Target, a Streptomyces phosphotransferase (possibly a single domain of it): MTPDDDKEITALAGTLMRAYGLEPAEVTQIHGGTSTDNYRVTTHDGGVPWFAKVYRDVAQLPRERAAVELAEYARHGAVPVPAVRRTVDGDLVEAGGRLSMSLWEYIPDVHTAEGPMTNDRWRPGG

Starting binder, a 113-residue nanobody: DVQLQASGGGSVQAGGSLRLSCVASQNLLGMESLGWYRQVPGSQRERVALIHDRLLIYAGSVEGRFTISRDNAKNSIYLQMNNLKPEDSAVYYCRAQGDGYYWGQGTQVTVSS

Predicted starting complex, target first:
């Protein structure tokens, strides 16, 4: 592929370190969606994997932030959804840097595709 | 100039394994990134696996099946490919990135169903 793919992943790594205080060890692009690029991330400290959603369209960021807020509200209401990891400043969504993203607990049954269409966010790139 | 020599390709049945090797003509410690790319005729080269400092990067299509590694003492990088699938068939190229890009010649991997 092109060097531009390297740019997003290196920007993701930098953002994880700066905004989340995490030192990434492995990054795997899970699938490409129409609105997000999604990654599974492991860290050098050996903790649980993370699921990173990188938002392609900054104009839609208010909608994406509202969706993250709704998911977090549902989780506090005992709905079994993945928890969102906040930035070091306490934000649910990192924005304004080299990329905009949210970071979630990685749950294999929710985030992992078994075949191309288990979850529409998990479709193979296109 | 860094010269890279790739080897280890071949033909295997689906489910099989191969290990690719890439030997550099000189020390790789100064390189920004080291990795493997693959290309099917008529398509662009795509990244398979990359080492960028302490970060390993994998294409989603090879997740859990391929492992990139390096041996600095032998000026080498490797790609262990397990559970191979027909869609993994391609010419595999190693790459080192420093002030510019340095490519090895390809090694053919062919996976039959």
């Amino acid at each position: 592929m092109t060097p531009d793919d390297d740019k997003e992943i290196t920007a993701l790594a930098g953002t994880l370190m700066r905004a989340y205080g995490l030192e990434p060890a492995e990054v795997t692009q899970i699938h490409g969606g129409t609105s997000t690029d999604n990654y599974r991330v492991t860290t050098h400290d050996g903790g649980v994997p993370w699921f990173a959603k990188v938002y392609r369209d900054v104009a839609q960021l208010p909608r994406e932030r509202a969706a993250v807020e709704l998911a977090e509200y549902a989780r506090h209401g005992a709905v079994p959804v993945p928890a969102v990891r906040r930035t070091v400043d306490g934000d649910l969504v990192e924005a304004g840097g080299r990329l905009s993203m949210s970071l979630w607990e990685y749950i294999p049954d929710v985030h992992t595709a078994e075949g191309p269409m288990t979850n529409d966010r998990w479709r193979p790139g296109g | 100039d860094v010269q890279l020599q790739a080897s280890g390709g071949g033909s295997v049945q689906a489910g099989g394994s191969l290990r690719l090797s890439c030997v550099a003509s000189q020390n790789l410690l100064g390189m920004e990134s080291l990795g493997w790319y693959r290309q099917v005729p008529g398509s662009q080269r795509e990244r398979v696996a990359l080492i960028h400092d302490r970060l390993l990067i994998y294409a989603g299509s090879v997740e859990g099946r391929f492992t990139i590694s390096r041996d600095n003492a032998k000026n080498s990088i490797y790609l262990q490919m397990n559970n191979l699938k027909p869609e993994d068939s391609a010419v595999y190229y190693c790459r080192a990135q420093g002030d510019g890009y340095y490519w090895g010649q390809g090694t053919q991997v062919t996976v039959s169903s």

Residues are numbered sequentially along each chain, not by an antibody convention. All structures and binding outcomes were predicted from modelled interfaces, not measured.

The site comprised a target strand, Ala25 to Gln29, with nearby loops and a helical surface bearing Asp6, Ile9 and Thr10. Binder Leu56 and Tyr58 in CDR2 and framework Gly60 paired with the strand through backbone hydrogen bonds, while Leu55 lay against target Pro24 to Val27. On the helical side, binder His52 touched Thr10, Ile57 rested on Ile9, and Arg47 and Arg95 formed salt bridges with Asp6. Elsewhere, binder Arg54 engaged target Glu23 and His44, binder Glu63 met target Thr28 and Arg40, and CDR3 Tyr101 leaned on target Pro3. Each candidate was made from and compared with the baseline, the best design up to that point.

The interface after L50D+R54K+L55R+L56I was predicted to be far less stable. The binder could not be placed with confidence, so its new contacts were unknown. All four mutations fell in CDR2, and two replaced leucines with charged residues. Binder Asp50 may have been repelled by target Asp6, and Arg55 may have fitted poorly beside target Pro24 and Val27, but neither was tested alone.

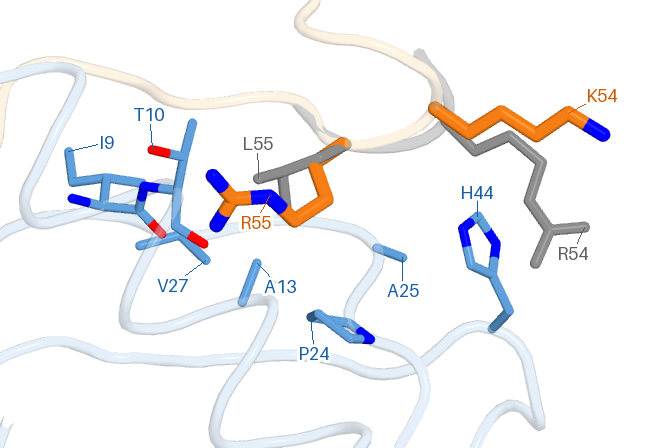
L55R and R54K overlaid on the earlier pose near target Pro24, Val27 and His44, with old side chains gray, new ones orange and target residues blue. Each close-up shows one of several predicted models, with close polar atoms joined by dashes; the description keeps to bonds found in a majority of the models.

L56E+I57R+Y101F appeared highly detrimental to predicted binding, and no reliable binding mode emerged. Binder Ile57 had packed against target Ile9, a hydrocarbon surface offering nothing to offset the charge of an arginine. Binder Glu56 also put an acid where leucine had touched target Glu26. Either change could have contributed.

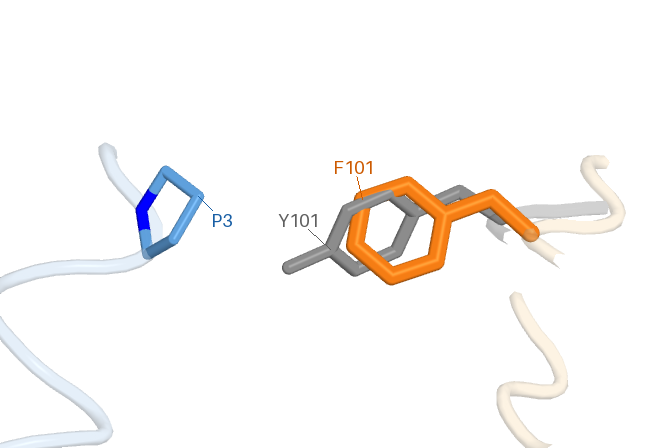
Y101F beside target Pro3, overlaid on the earlier pose.

After R54W+L56I+Y58D+Q97L, the binder was expected to hold the target far more loosely than the baseline did. Its position became uncertain. Tryptophan could not replace the salt bridge from binder Arg54 to target Glu23, and Asp58 brought a negative charge toward the strand carrying target Glu26, although the individual effects could not be separated.

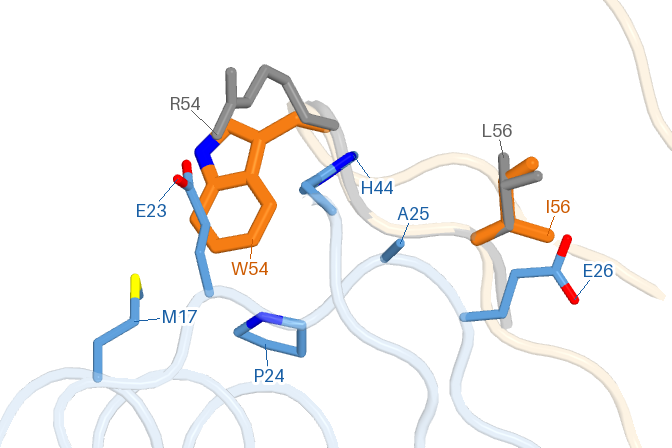
R54W and L56I superimposed on the earlier pose, with target Glu23, Glu26 and His44.

In the L28I+L34I+L55T+D99G candidate, the modelled hold on the target was stronger, and this became the baseline. Binder Thr55 kept the leucine's packing against target Pro24 and Val27 and added a hydrogen bond to the Pro24 backbone. Threonine, with both a methyl and a hydroxyl, plausibly suited this mix of nonpolar surface and available backbone. Binder Tyr37 also gained a hydrogen bond to target Asp6, and Tyr58 settled against target Glu26. Binder positions 28, 34 and 99 made no persistent contact before or after, but indirect contributions could not be excluded.

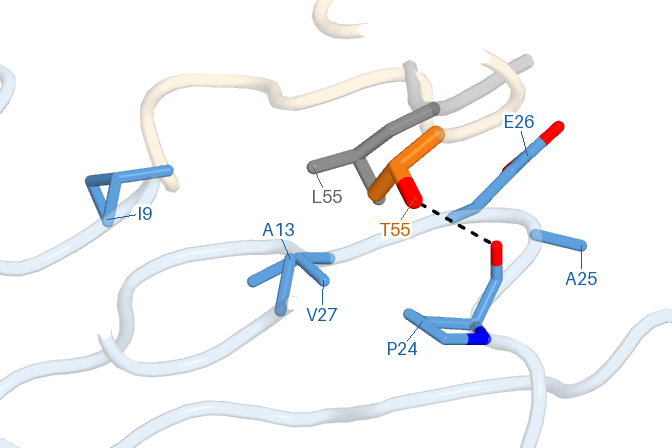
L55T among target Pro24, Ala25, Glu26 and Val27.

With H52L+I57T+Q97L, the binder was predicted to engage the target far less readily. No well-defined complex was obtained. In the baseline, binder His52 had touched target Thr10, Ile57 had covered Ile9, and Gln97 had only grazed Asp6. A smaller, more polar threonine may have weakened the packing on Ile9, though this candidate alone could not assign the loss.

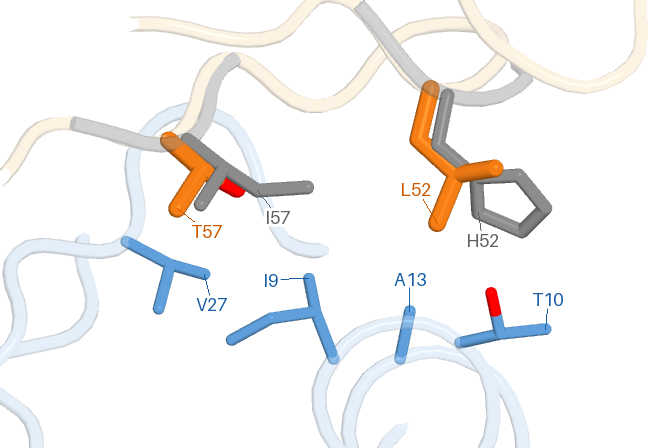
H52L and I57T with target Ile9, Thr10, Ala13 and Val27.

The computed interface after Y101I was less stable. Binder Tyr101 had rested on target Pro3 and, in this baseline, hydrogen-bonded to Asp4, whereas isoleucine only brushed Asp4. Losing the ring and its hydroxyl probably explained the decline, which new packing of binder Arg54 on target Glu23 did not offset.

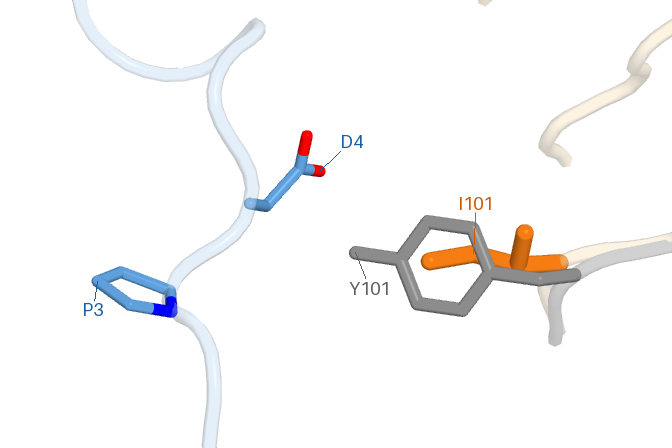
Y101I beside target Pro3 and Asp4.

Y101R appeared inconsequential for predicted binding and was not kept. Binder Arg101 gave up target Pro3 but lay along Asp4, forming a salt bridge with its side chain and a hydrogen bond to its backbone. Together with the isoleucine result, this suggested that a polar partner for Asp4 was useful, and that tyrosine and arginine offered comparable sets of contacts.

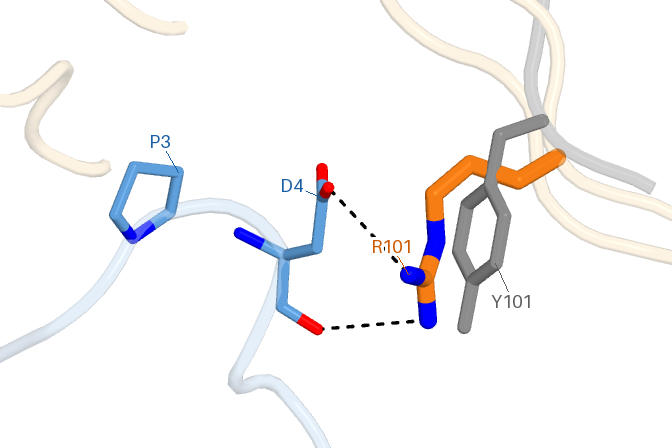
Y101R beside target Pro3 and Asp4.

After I57N, the modelled binder held the target far more loosely than the baseline did. This single mutation left it without a dependable orientation. Asparagine is close to isoleucine in size but polar, so the result pointed to hydrophobic packing of binder Ile57 on target Ile9 as an anchor. Isoleucine's preference for strand conformations may also have mattered.

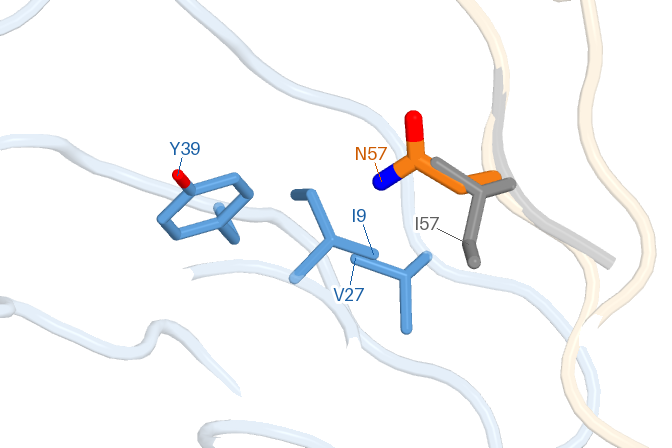
I57N overlaid on the earlier pose, with target Ile9, Val27 and Tyr39.

In the R54K+Y58S+A59Y+R95K candidate, the predicted hold was far weaker, and the geometry of the complex was unresolved. The lysines preserved charge but may not have reproduced the arginines' bridges to target Glu23 and Asp6. Binder Ser58 lacked the ring that had lain on target Glu26, and Tyr59 added bulk where alanine had just reached target Thr28 and Gln29, possibly disturbing the strand pairing.

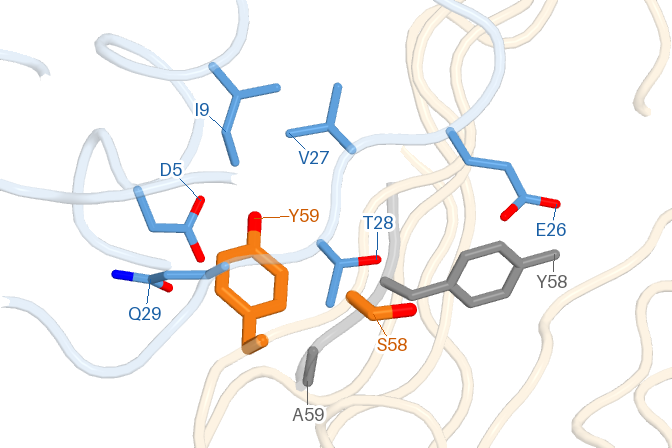
Y58S and A59Y along target Glu26 to Gln29.

With S33R+Y58R+R95G, the binder was expected to bind less readily. Binder Gly95 lost the salt bridge to target Asp6. Binder Arg58 kept the backbone pairing and gained a salt bridge to target Glu26, but also approached the like-charged target Arg40. These costs may have outweighed the gains, which included binder Arg33 packing on Asp6 and hydrogen-bonding to Thr10, and binder Trp103 touching target Met1.

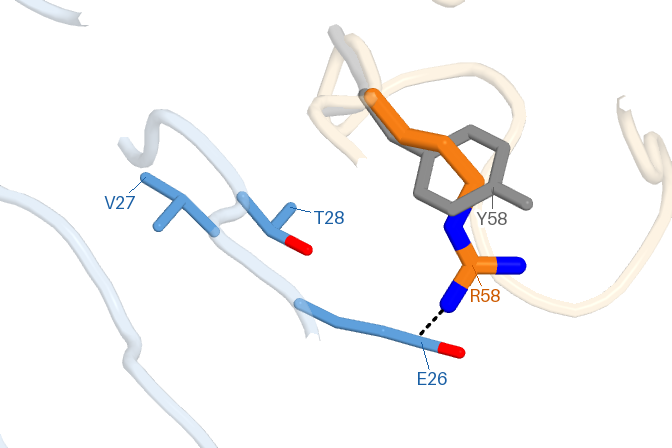
Y58R with target Glu26, Val27 and Thr28.

The interface after R54G+T55V+L56V+Y101R was computed to be far less stable, with no trustworthy placement of the binder. Gly54 removed the side chain that had engaged target Glu23 and His44, and Val55 lacked a hydroxyl to offer the target Pro24 backbone. Because Y101R had been neutral alone, the CDR2 mutations were the likelier cause.

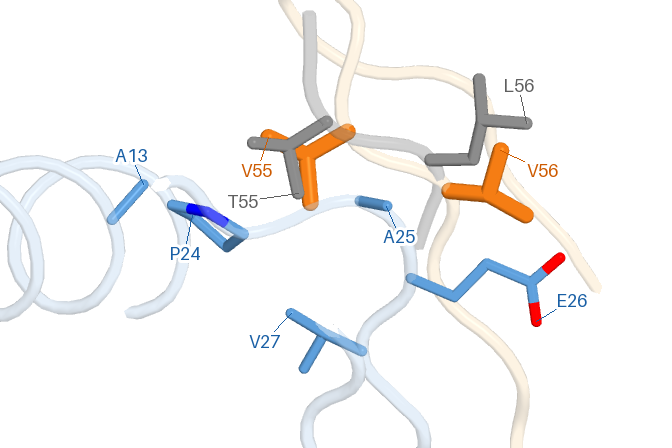
T55V and L56V along target Pro24 to Val27.

E32P+L50F+T55S appeared strongly detrimental to modelled binding, and no convincing complex formed. Binder Glu32 and Leu50 had only skimmed target Thr10 and Asp6, respectively, and serine retained a hydroxyl, so the earlier contacts did not readily explain so large a loss. A constrained CDR1, crowding at position 50 and the missing threonine methyl were all possibilities.

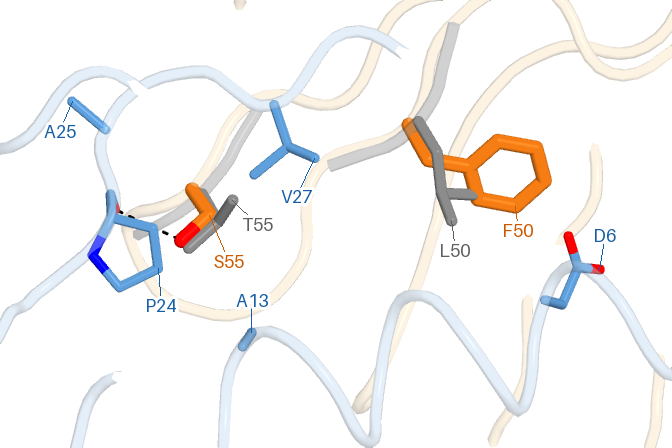
T55S and L50F with target Asp6, Pro24 and Val27.

After H52L, the binder was predicted to hold the target more tightly than the baseline did, and the mutation was carried forward. Binder His52 had lain on target Thr10, whereas Leu52 packed against Ile9, probably extending the hydrophobic patch formed with binder Ile57. The earlier loss with H52L+I57T+Q97L therefore likely arose from its other mutations, with I57T the main suspect given the I57N result.

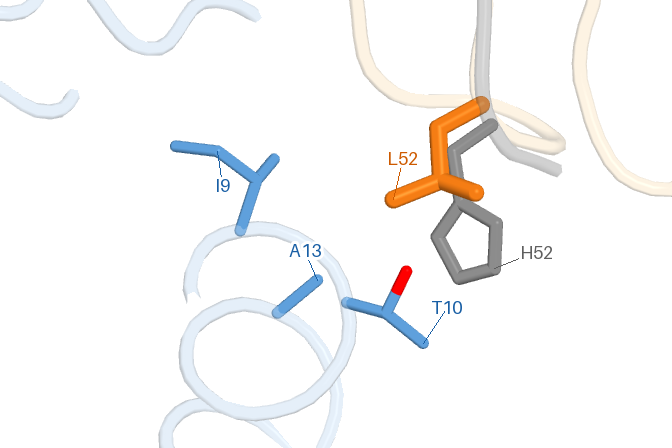
H52L with target Ile9, Thr10 and Ala13.

In the I57V candidate, the computed hold was essentially unchanged, and isoleucine was retained. Binder Ile57 by then touched both Ile9 and Val27 of the target, while the shorter valine reached only Ile9. Valine resembles threonine in shape, so its tolerance supported the inference that nonpolar character mattered more here than exact size.

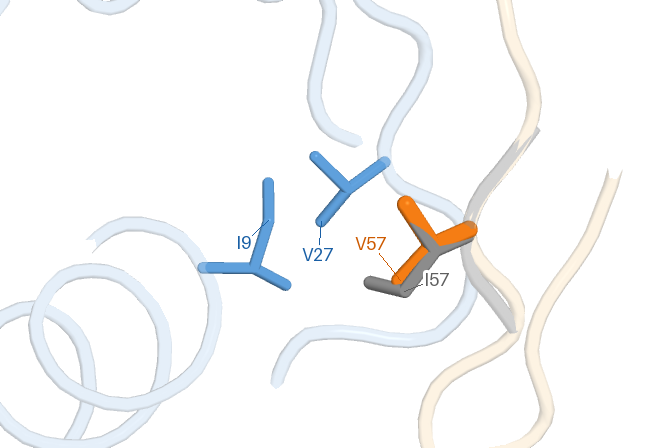
I57V with target Ile9 and Val27.

With L52N+T55E+L56K+R95Q, the binder was predicted to bind far less readily and could not be reliably positioned. Binder Asn52 withdrew a nonpolar partner from target Ile9, Glu55 introduced a longer, charged side chain near target Pro24 and Val27, and Gln95 could not form a salt bridge with target Asp6. Any of these, or Lys56 in the paired strand, might have contributed.

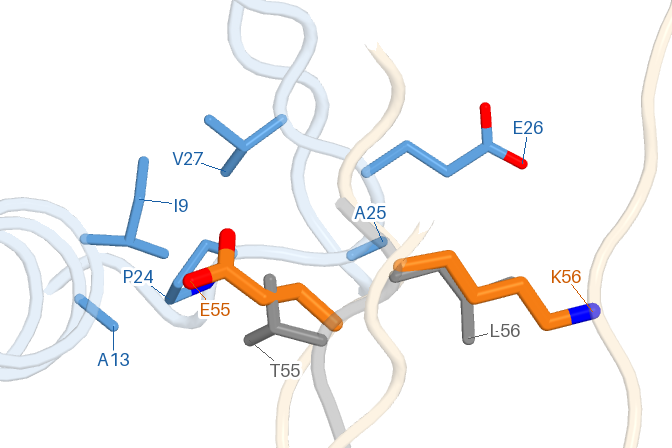
T55E and L56K superimposed on the earlier pose, along target Pro24 to Val27.

The interface after Y58K+Q97N+G98D was predicted to be more stable, and this candidate became the baseline. Binder Lys58 kept the backbone bonds to target Val27 and Gln29 and replaced packing on Glu26 with a salt bridge, without the approach to target Arg40 seen for arginine. Around target Asp6, binder Asn97 and Ser33 gained hydrogen bonds while Arg47 lost its salt bridge. Binder Asp98 made no lasting contact. Better pairing with both target acids plausibly explained the gain, although no mutation was isolated.

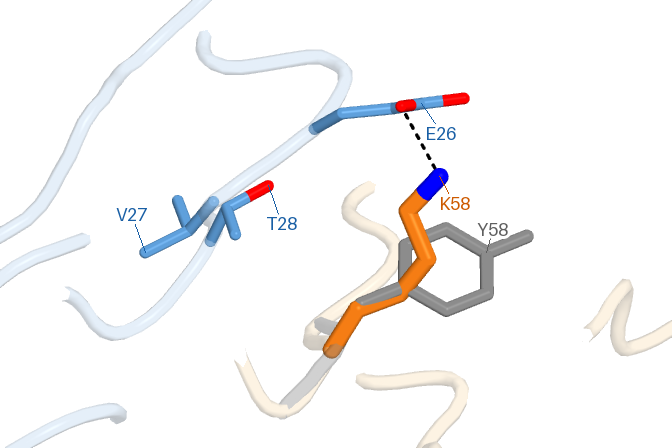
Y58K with target Glu26, Val27 and Thr28.

The best design overall carried L28I+L34I+H52L+L55T+Y58K+Q97N+G98D+D99G and had a confidently modelled interface, with predicted binding far better than at the start: DVQLQASGGGSVQAGGSLRLSCVASQNILGMESIGWYRQVPGSQRERVALILDRTLIKAGSVEGRFTISRDNAKNSIYLQMNNLKPEDSAVYYCRANDGGYYWGQGTQVTVSS

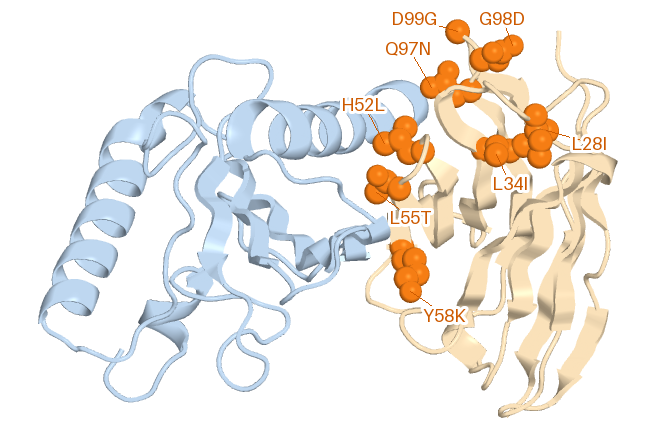
The final complex, with the target pale blue, the binder pale orange and side chains differing from the start as orange spheres.

Overall, the predictions favored a binder that paired its backbone at positions 56, 58 and 60 with the target strand and covered target Ile9 with aliphatic side chains, namely leucine at 52 and isoleucine or valine at 57. With less direct support, they favored binder Thr55 against the target Pro24 backbone, Lys58 opposite Glu26, and Arg95 with the hydrogen-bond donors Ser33 and Asn97 around Asp6. The salt bridges from binder Arg54 to target Glu23 and from binder Glu63 to target Arg40 were retained. Tyrosine or arginine was preferred to isoleucine at binder position 101, although it was not among the final design's main contacts. The clearest change to avoid was a polar residue at 57. Every candidate that replaced Arg54 or Arg95, put an acid into CDR2, or altered several CDR2 residues at once was also predicted to bind more weakly, though those effects were seen only in combination.